Side-chain swaps in a nanobody against the bacterial ribonuclease P protein

The target was the protein component of bacterial ribonuclease P, the enzyme that trims the 5′ leader from precursor tRNA. The modelled site combined a helical surface, where glutamates bordered nonpolar side chains, with the target's C-terminal tail.

Target sequence: MSGASRQHTYRRRHRLRLAREYAAVSRARLKKVEHPLVVQACITDQPEPRLGLSIGRRVGNAVARNALKRRLREAFRLLRHEIPEPPGGGNYDLVISARPHDLLGSGAYRERIERAIAAIHLLASRRAGEQPAE

Starting nanobody sequence: QLQLQESGPGLVKPSETLSLTCTVSGGSISTRIYLWGWIRQPPGKGLEWIGHIYPDGKANYEPSLENRVTISVDTSKNQFSLKLSSVTAADTAVYYCARMYGENFFDHRGQGTLVTVSS

Folding the sequences together gives this model.
Amino acid sequence: MSGASRQHTYRRRHRLRLAREYAAVSRARLKKVEHPLVVQACITDQPEPRLGLSIGRRVGNAVARNALKRRLREAFRLLRHEIPEPPGGGNYDLVISARPHDLLGSGAYRERIERAIAAIHLLASRRAGEQPAE
Amino acid sequence: QLQLQESGPGLVKPSETLSLTCTVSGGSISTRIYLWGWIRQPPGKGLEWIGHIYPDGKANYEPSLENRVTISVDTSKNQFSLKLSSVTAADTAVYYCARMYGENFFDHRGQGTLVTVSS
């Protein structure tokens, strides 16, 4: 019998791979800066949320960049099930980039991503004309 | 799948405190993506926002209710609560707990519980 599974996997289907996918995220203009991270999103009809990383050389050497990427992927893996469904349905594609900084603990990146997702979702909801409870 | 369930007394005497608890299942109350809040619907009226709370315990309330309302969170029990003091008949309503984002937008709510303020 399978017990309750925490769906904390991070697989190929959860990754943005194509330049056009990254471009679509940029064109949607759903963005939140949570220093040192910049999180961008777009709404898609994909069956699950996906992640793309854009970590440039100004962030650090290859060792530092790979460590950052690993921690961002881990944070996404843990958060994936909590990401809200966008207004109108579908799922978010996320692209995360970073400004130069000293490497943070994985929990600190997770908190920043959570705040960014919350802000992005609010922005998307307002653009869709959803109204708050009064 | 996410479920929210209100619990608490359905009848409260005037001047006393209305106290409700929301139990969250199928999702974690501790994630910082969401806020957790209370809304109500008085008879024949629309939904009214009461307030919400972050997982870290910071809360925001409707200004007209601020001096009578307290919302609390207990992450260890995956619950949050509402206390509304000094109630009058005007506080009779169906009360809903909700998962919120931003200030008072919501995407899930409980089925609601009627609270009547009466002698």
């Amino acid at each position: 019998m399978s017990g309750a599974s925490r769906q904390h996997t991070y697989r190929r289907r959860h990754r943005l791979r194509l330049a056009r996918e990254y471009a679509a995220v940029s064109r949607a203009r759903l963005k939140k800066v949570e220093h040192p991270l910049v999180v961008q999103a777009c709404i898609t009809d994909q069956p699950e949320p996906r992640l793309g990383l854009s970590i440039g050389r100004r962030v650090g050497n290859a060792v530092a960049r790979n460590a950052l990427k690993r921690r961002l992927r881990e944070a996404f893996r843990l958060l994936r099930h909590e990401i809200p469904e966008p207004p109108g349905g579908g799922n978010y594609d996320l692209v995360i980039s970073a400004r130069p900084h000293d490497l943070l603990g994985s929990g600190a990146y997770r908190e920043r991503i959570e705040r960014a997702i919350a802000a992005i979702h609010l922005l998307a909801s307002r653009r869709a004309g959803e109204q708050p409870a009064e | 799948q996410l479920q929210l369930q209100e619990s608490g007394p359905g009848l409260v005497k005037p001047s006393e405190t209305l106290s409700l608890t929301c139990t969250v299942s199928g999702g974690s109350i501790s994630t910082r993506i969401y806020l957790w809040g209370w809304i109500r619907q008085p008879p024949g009226k629309g939904l009214e926002w009461i307030g919400h709370i972050y997982p870290d315990g910071k809360a925001n309330y409707e200004p007209s209710l601020e001096n009578r309302v307290t919302i609390s969170v207990d992450t260890s029990k995956n619950q949050f609560s509402l206390k509304l003091s000094s109630v009058t008949a005007a506080d009779t309503a169906v009360y809903y707990c909700a998962r919120m984002y931003g200030e008072n937008f919501f995407d899930h709510r409980g089925q609601g519980t009627l609270v009547t303020v009466s002698s």

All structures were predicted, and every effect reflects a computed interface score rather than a measurement. Numbering is sequential along each chain, without an antibody scheme.

In the starting binder, CDR1 residues Thr31 to Tyr34 lay against target Glu82, Pro84, Glu111, Glu114 and Ile117. In CDR3, Tyr101 and Asn104 to Phe106 followed the target from His121 to Ala133. Each round made swaps in the working design, the best binder up to that point, and was judged against it.

Round 1. Arg32 to Gly in CDR1 and Phe105 to Tyr in CDR3 made predicted binding much stronger, and both were kept. Arg32 had formed a salt bridge with target Glu111, whereas Gly32 hydrogen-bonded through its backbone to target Glu114. Tyr105 retained the ring's packing against target Leu122, Arg126 and Glu130 to Pro132, and added Ser125. A hydroxyl plausibly suited this partly polar patch, but neither swap was tested alone.

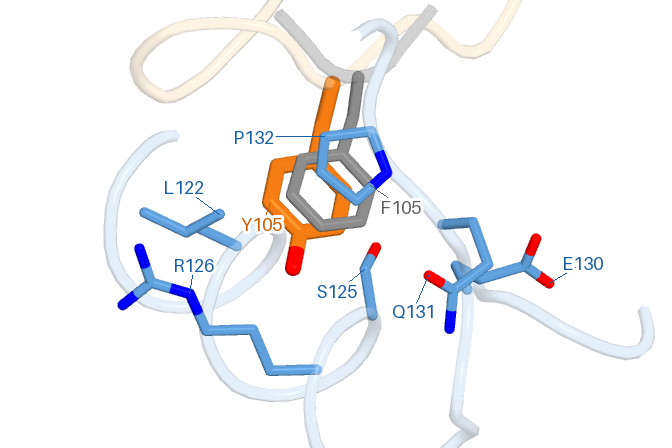
Phe105 to Tyr, with the old side chain gray, the new one orange, and target residues including Leu122, Ser125 and Arg126 blue. Each close-up shows one of several predicted models, with close polar atoms joined by dashes; the text follows the consensus of the predictions, so the two can differ.

Round 2. Thr31 to Tyr in CDR1 was far inferior by the score. Threonine had hydrogen-bonded to target Glu114, and the variant could not be placed reliably. The bulky ring may not have fitted so close to the helix.

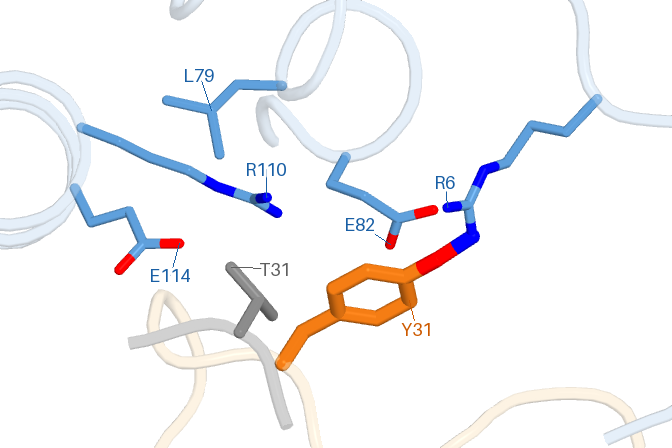
Thr31 to Tyr, with target Leu79, Glu82 and Glu114.

Round 3. Gly27 to Tyr in CDR1 and Asp107 to Leu in CDR3 were predicted to destabilize the complex greatly. Gly27 had only grazed target Glu82, as Asp107 had target Pro84 and His121. With no dependable model of the variant, these light contacts did not explain the loss.

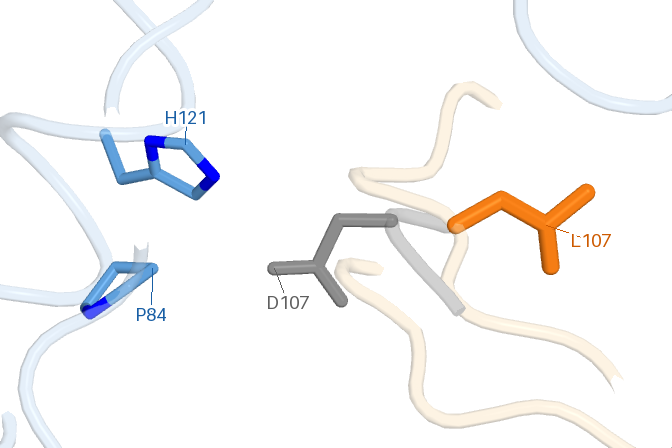
Asp107 to Leu, overlaid on the earlier pose, with target Pro84 and His121.

Round 4. With Ile33 to Met and Tyr105 to Asn, predicted binding was much weaker. Ile33 had rested against target Glu82, Glu114, Ile117 and Ala118, while Tyr105 had spanned helix and tail. The new arrangement was uncertain. Flexible methionine may have packed less well than branched isoleucine, or asparagine may have been too small to replace the ring.

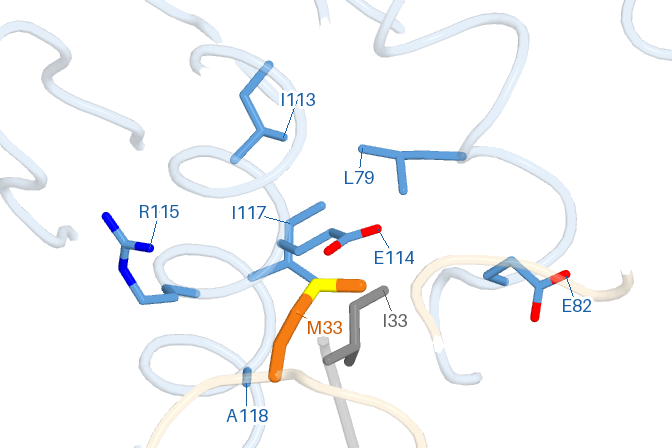
Ile33 to Met, with target Glu82, Glu114, Ile117 and Ala118.

Round 5. Ser28 to His in CDR1 and Gly102 to Asp in CDR3 gave a markedly inferior score. The Ser28 backbone had hydrogen-bonded to target Glu82, and Gly102 had brushed target Leu122. No reliable pose emerged. A carboxylate beside leucine could have been costly, although either swap might have been responsible.

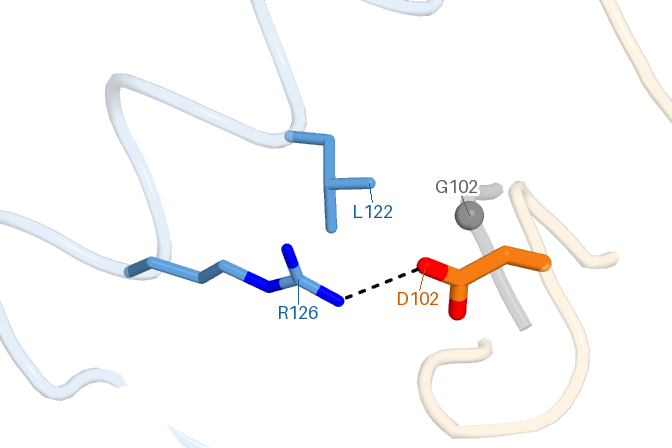
Gly102 to Asp, with target Leu122 and Arg126.

Round 6. Gly102 to Tyr alone sharply weakened predicted binding. The binder's placement became uncertain, even though glycine had made little contact with target Leu122. Its value may have lain in taking up little room, or in allowing a backbone bend that other residues disfavor.

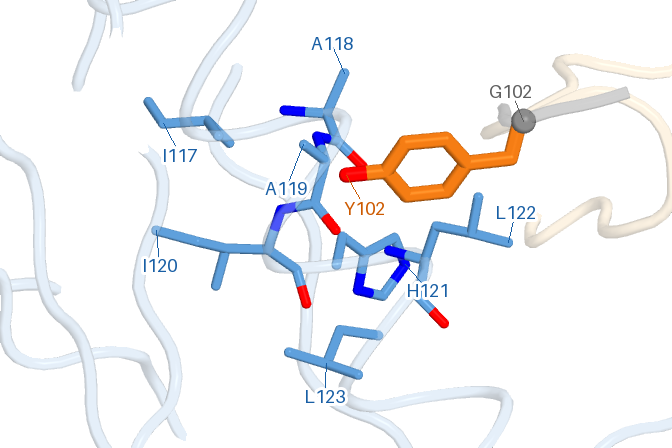
Gly102 to Tyr, overlaid on the earlier pose, with target Ala118, His121 and Leu122.

Round 7. Thr31 to Lys was predicted to destabilize the complex severely. It removed the hydroxyl that had bonded to target Glu114, and no replacement contacts could be trusted. A positive charge might seem suited to target Glu82 and Glu114, but lysine was probably too long here.

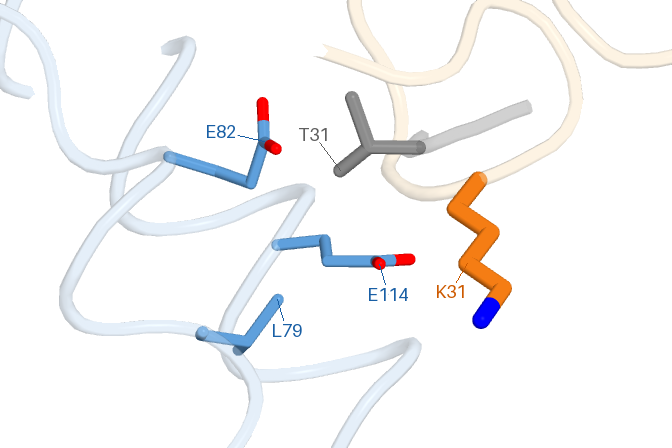
Thr31 to Lys, overlaid on the earlier pose, with target Leu79, Glu82 and Glu114.

Round 8. Gly102 to Leu proved far inferior by the score. Leucine could in principle have extended glycine's faint contact with target Leu122, yet no convincing complex resulted. Acidic, aromatic and aliphatic replacements had now all accompanied large losses, suggesting a constraint of space or loop shape.

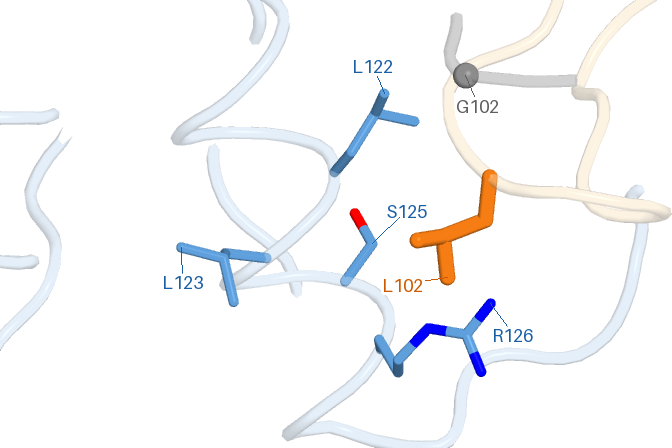
Gly102 to Leu, with target Leu122, Ser125 and Arg126.

Round 9. Ile33 to Phe and Asn104 to Arg left predicted binding much weaker. Ile33 had fitted against target Ile117 and its neighbors, and Asn104 had shared a backbone hydrogen bond with target Ala133. The variant's contacts were unresolved, and either larger side chain could have caused crowding.

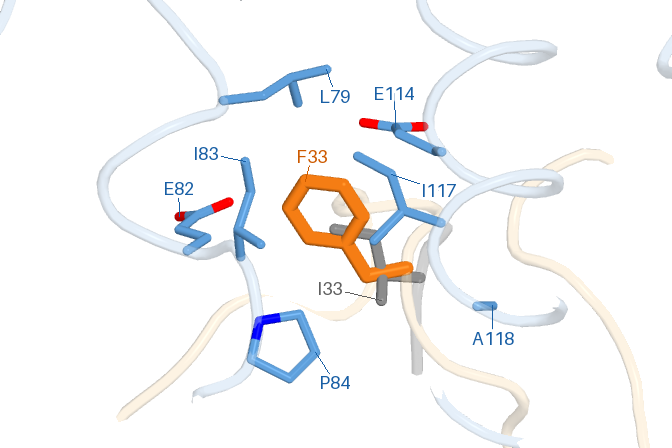
Ile33 to Phe, with target Glu82, Glu114 and Ile117.

Round 10. Tyr105 to His and Phe106 to Tyr brought a large predicted destabilization. Tyr105 had covered target residues including Leu122, Arg126 and Pro132, and Phe106 had lain against target Ala133. Both replacements were aromatic, but the pose was unreliable, so ring size or polarity may have mattered at one or both positions.

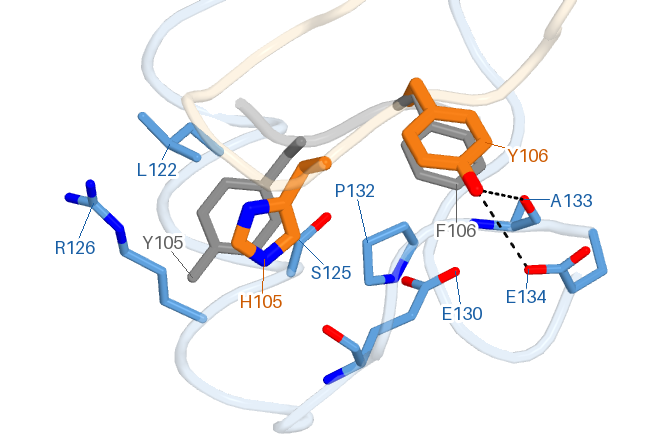
Tyr105 to His and Phe106 to Tyr, with target Leu122, Arg126, Pro132 and Ala133.

Round 11. Asn104 to Gly made predicted binding stronger and joined Gly32 and Tyr105 in the working design. The position stopped packing against target Ala133 but kept its backbone hydrogen bond there. Binder framework residue Leu47 now met Ala133, and binder Tyr101 hydrogen-bonded to target Glu130. Binder Tyr105 gained a hydrogen bond to target Arg126 while losing contact with Gln131. Glycine's flexibility may have let CDR3 settle better against the tail.

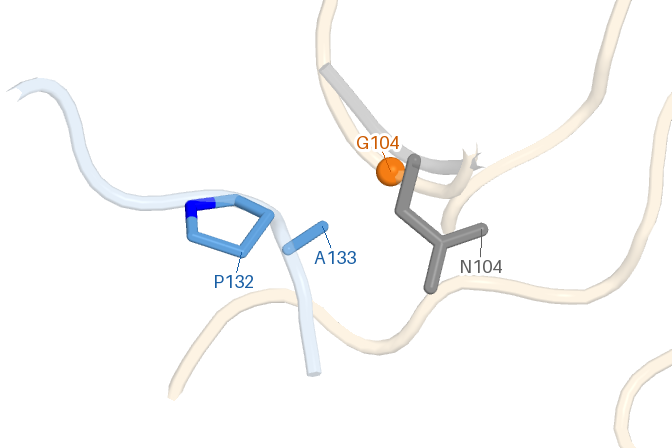
Asn104 to Gly, with target Pro132 and Ala133.

Round 12. Gly32 to His with Ile33 to Lys was far inferior by the score. Both original residues had contacted target Glu114, and the variant had no trustworthy pose. Lysine may have put a charge where isoleucine had packed against nonpolar target Ile117 and Ala118, but this round could not separate the swaps.

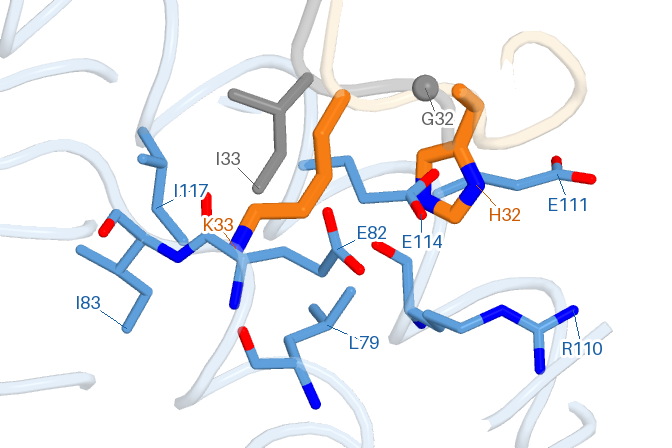
Gly32 to His and Ile33 to Lys, overlaid on the earlier pose, with target Glu82, Glu111, Glu114 and Ile117.

Round 13. After Tyr34 to Val and Tyr105 to Arg, predicted binding was far weaker. Tyr34 had hydrogen-bonded to the backbone of target Glu82 and leaned on Pro84, while Tyr105 had bonded to target Arg126. The new geometry was uncertain. Valine lacked tyrosine's reach and hydroxyl, and arginine might have been repelled by Arg126.

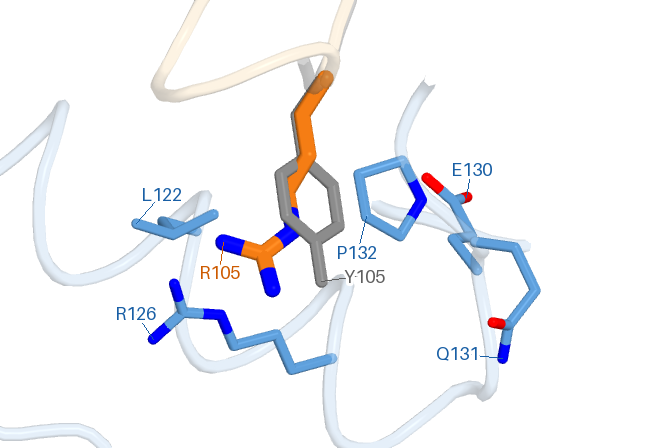
Tyr105 to Arg, overlaid on the earlier pose, with target Leu122, Arg126 and Pro132.

Round 14. Thr31 to Leu and Tyr105 to Lys were predicted to be strongly destabilizing. Thr31 had packed against target Glu82, and Tyr105 against target Leu122, Arg126 and Pro132. No new contacts could be assigned. Leucine's bulk, or a flexible cation in place of the ring, could have accounted for the loss.

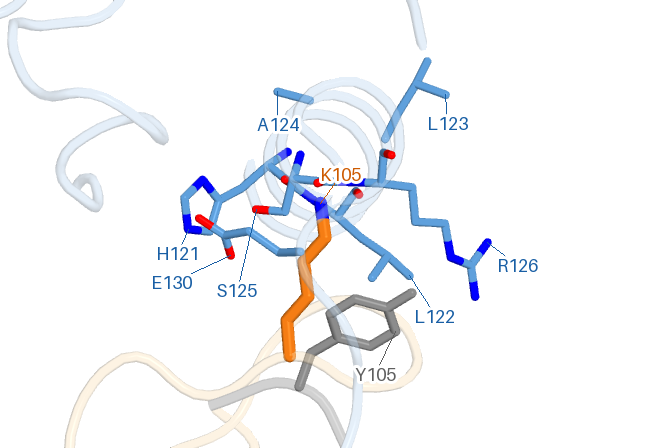
Tyr105 to Lys, overlaid on the earlier pose, with target Leu122, Arg126 and Glu130.

Round 15. Gly32 to Asn left predicted binding essentially unchanged and was not adopted. The backbone hydrogen bond to target Glu114 gave way to glancing contacts with Glu114 and Ala118. The position apparently had room for a side chain, though asparagine offered no net benefit.

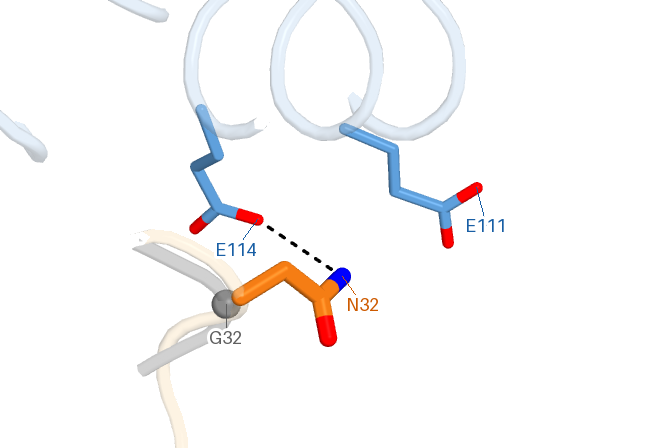
Gly32 to Asn, with target Glu111 and Glu114.

Round 16. Gly32 to His, paired with Tyr54 to Ser in CDR2, was superior by the score, and both swaps were carried forward. His32 kept the backbone bond to target Glu114 and added packing against Glu111 and Arg115. Neither residue at position 54 touched the target steadily. Binder Leu47 lost contact with target Ala133, and binder Tyr101 and Tyr105 lost hydrogen bonds to target Ser125 and Arg126, respectively. A polar ring between charged side chains was a plausible source of the gain, but an indirect effect of Ser54 remained possible. The result also pointed toward Lys33 as the liability in round 12.

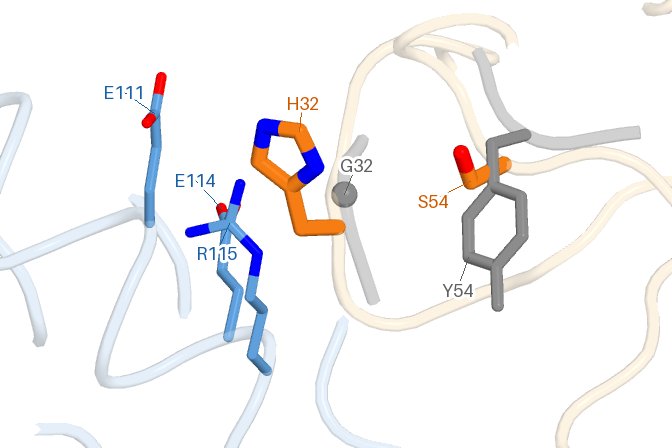
Gly32 to His and Tyr54 to Ser, with target Glu111, Glu114 and Arg115.

Round 17. Tyr34 to Arg made predicted binding much weaker. Tyrosine had offered a ring to target Pro84 and a hydrogen bond to the Glu82 backbone, whereas the variant found no well-defined pose. Arginine can donate hydrogen bonds but presumably could not reproduce that paired geometry.

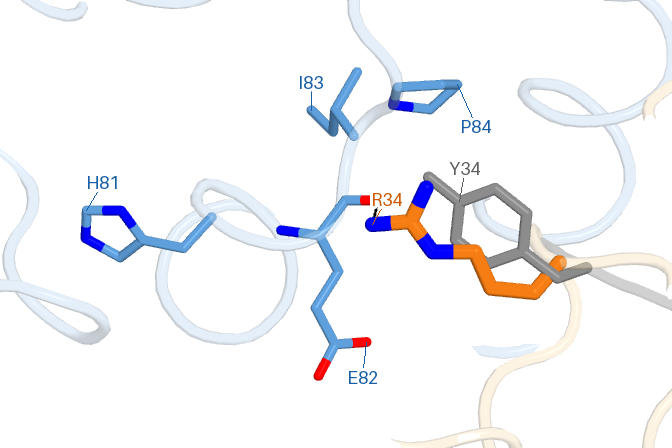
Tyr34 to Arg, with target Glu82 and Pro84.

Round 18. Thr31 to Ser was about equivalent by the score, so threonine stayed. Its hydrogen bonds to target Glu82 and Glu114 became marginal contacts. Meanwhile binder His32 gained packing against target Glu114, binder Leu47 regained target Ala133, and binder Tyr101 again bonded to target Ser125, perhaps compensating. Small size seemed to matter more at position 31 than any particular bond.

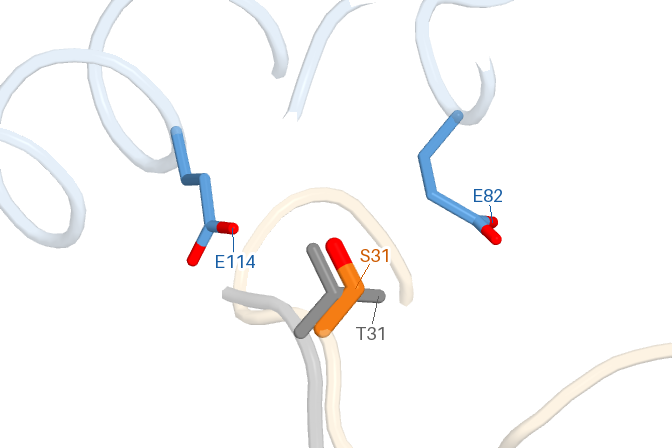
Thr31 to Ser, with target Glu82 and Glu114.

The best design overall came from round 16 and differed from the start by Arg32 to His, Tyr54 to Ser, Asn104 to Gly and Phe105 to Tyr. Its predicted binding was much stronger than that of the start. The confidently modelled interface also drew on the binder's framework, with Trp49 against target Ala133 and a backbone hydrogen bond between Leu47 and target Glu134.

Final nanobody sequence: QLQLQESGPGLVKPSETLSLTCTVSGGSISTHIYLWGWIRQPPGKGLEWIGHISPDGKANYEPSLENRVTISVDTSKNQFSLKLSSVTAADTAVYYCARMYGEGYFDHRGQGTLVTVSS

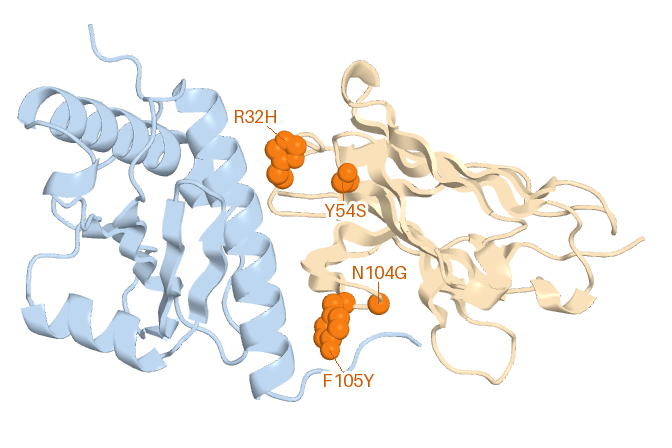
The final complex, with the target pale blue, the binder pale orange, and side chains that differ from the start as orange spheres.

On the target's glutamate-rich helical patch, the predictions favored small threonine or serine at binder position 31, isoleucine at 33 against target Ile117, and tyrosine at 34 against target Glu82 and Pro84. Position 32 was more permissive, with histidine in the best design. Toward the tail, they favored binder tyrosines at 101 and 105 around target Leu122, glycine at 102, and glycine at 104 with its backbone bonded to target Ala133. Tyr101 was never varied, and the evidence for positions 33 and 105 came only from paired swaps. The predictions argued against bulk at 31 or 102, against giving up the tyrosines at 34 and 105, and against placing lysine or arginine at 31, 33 or 34 merely because target glutamates lay nearby.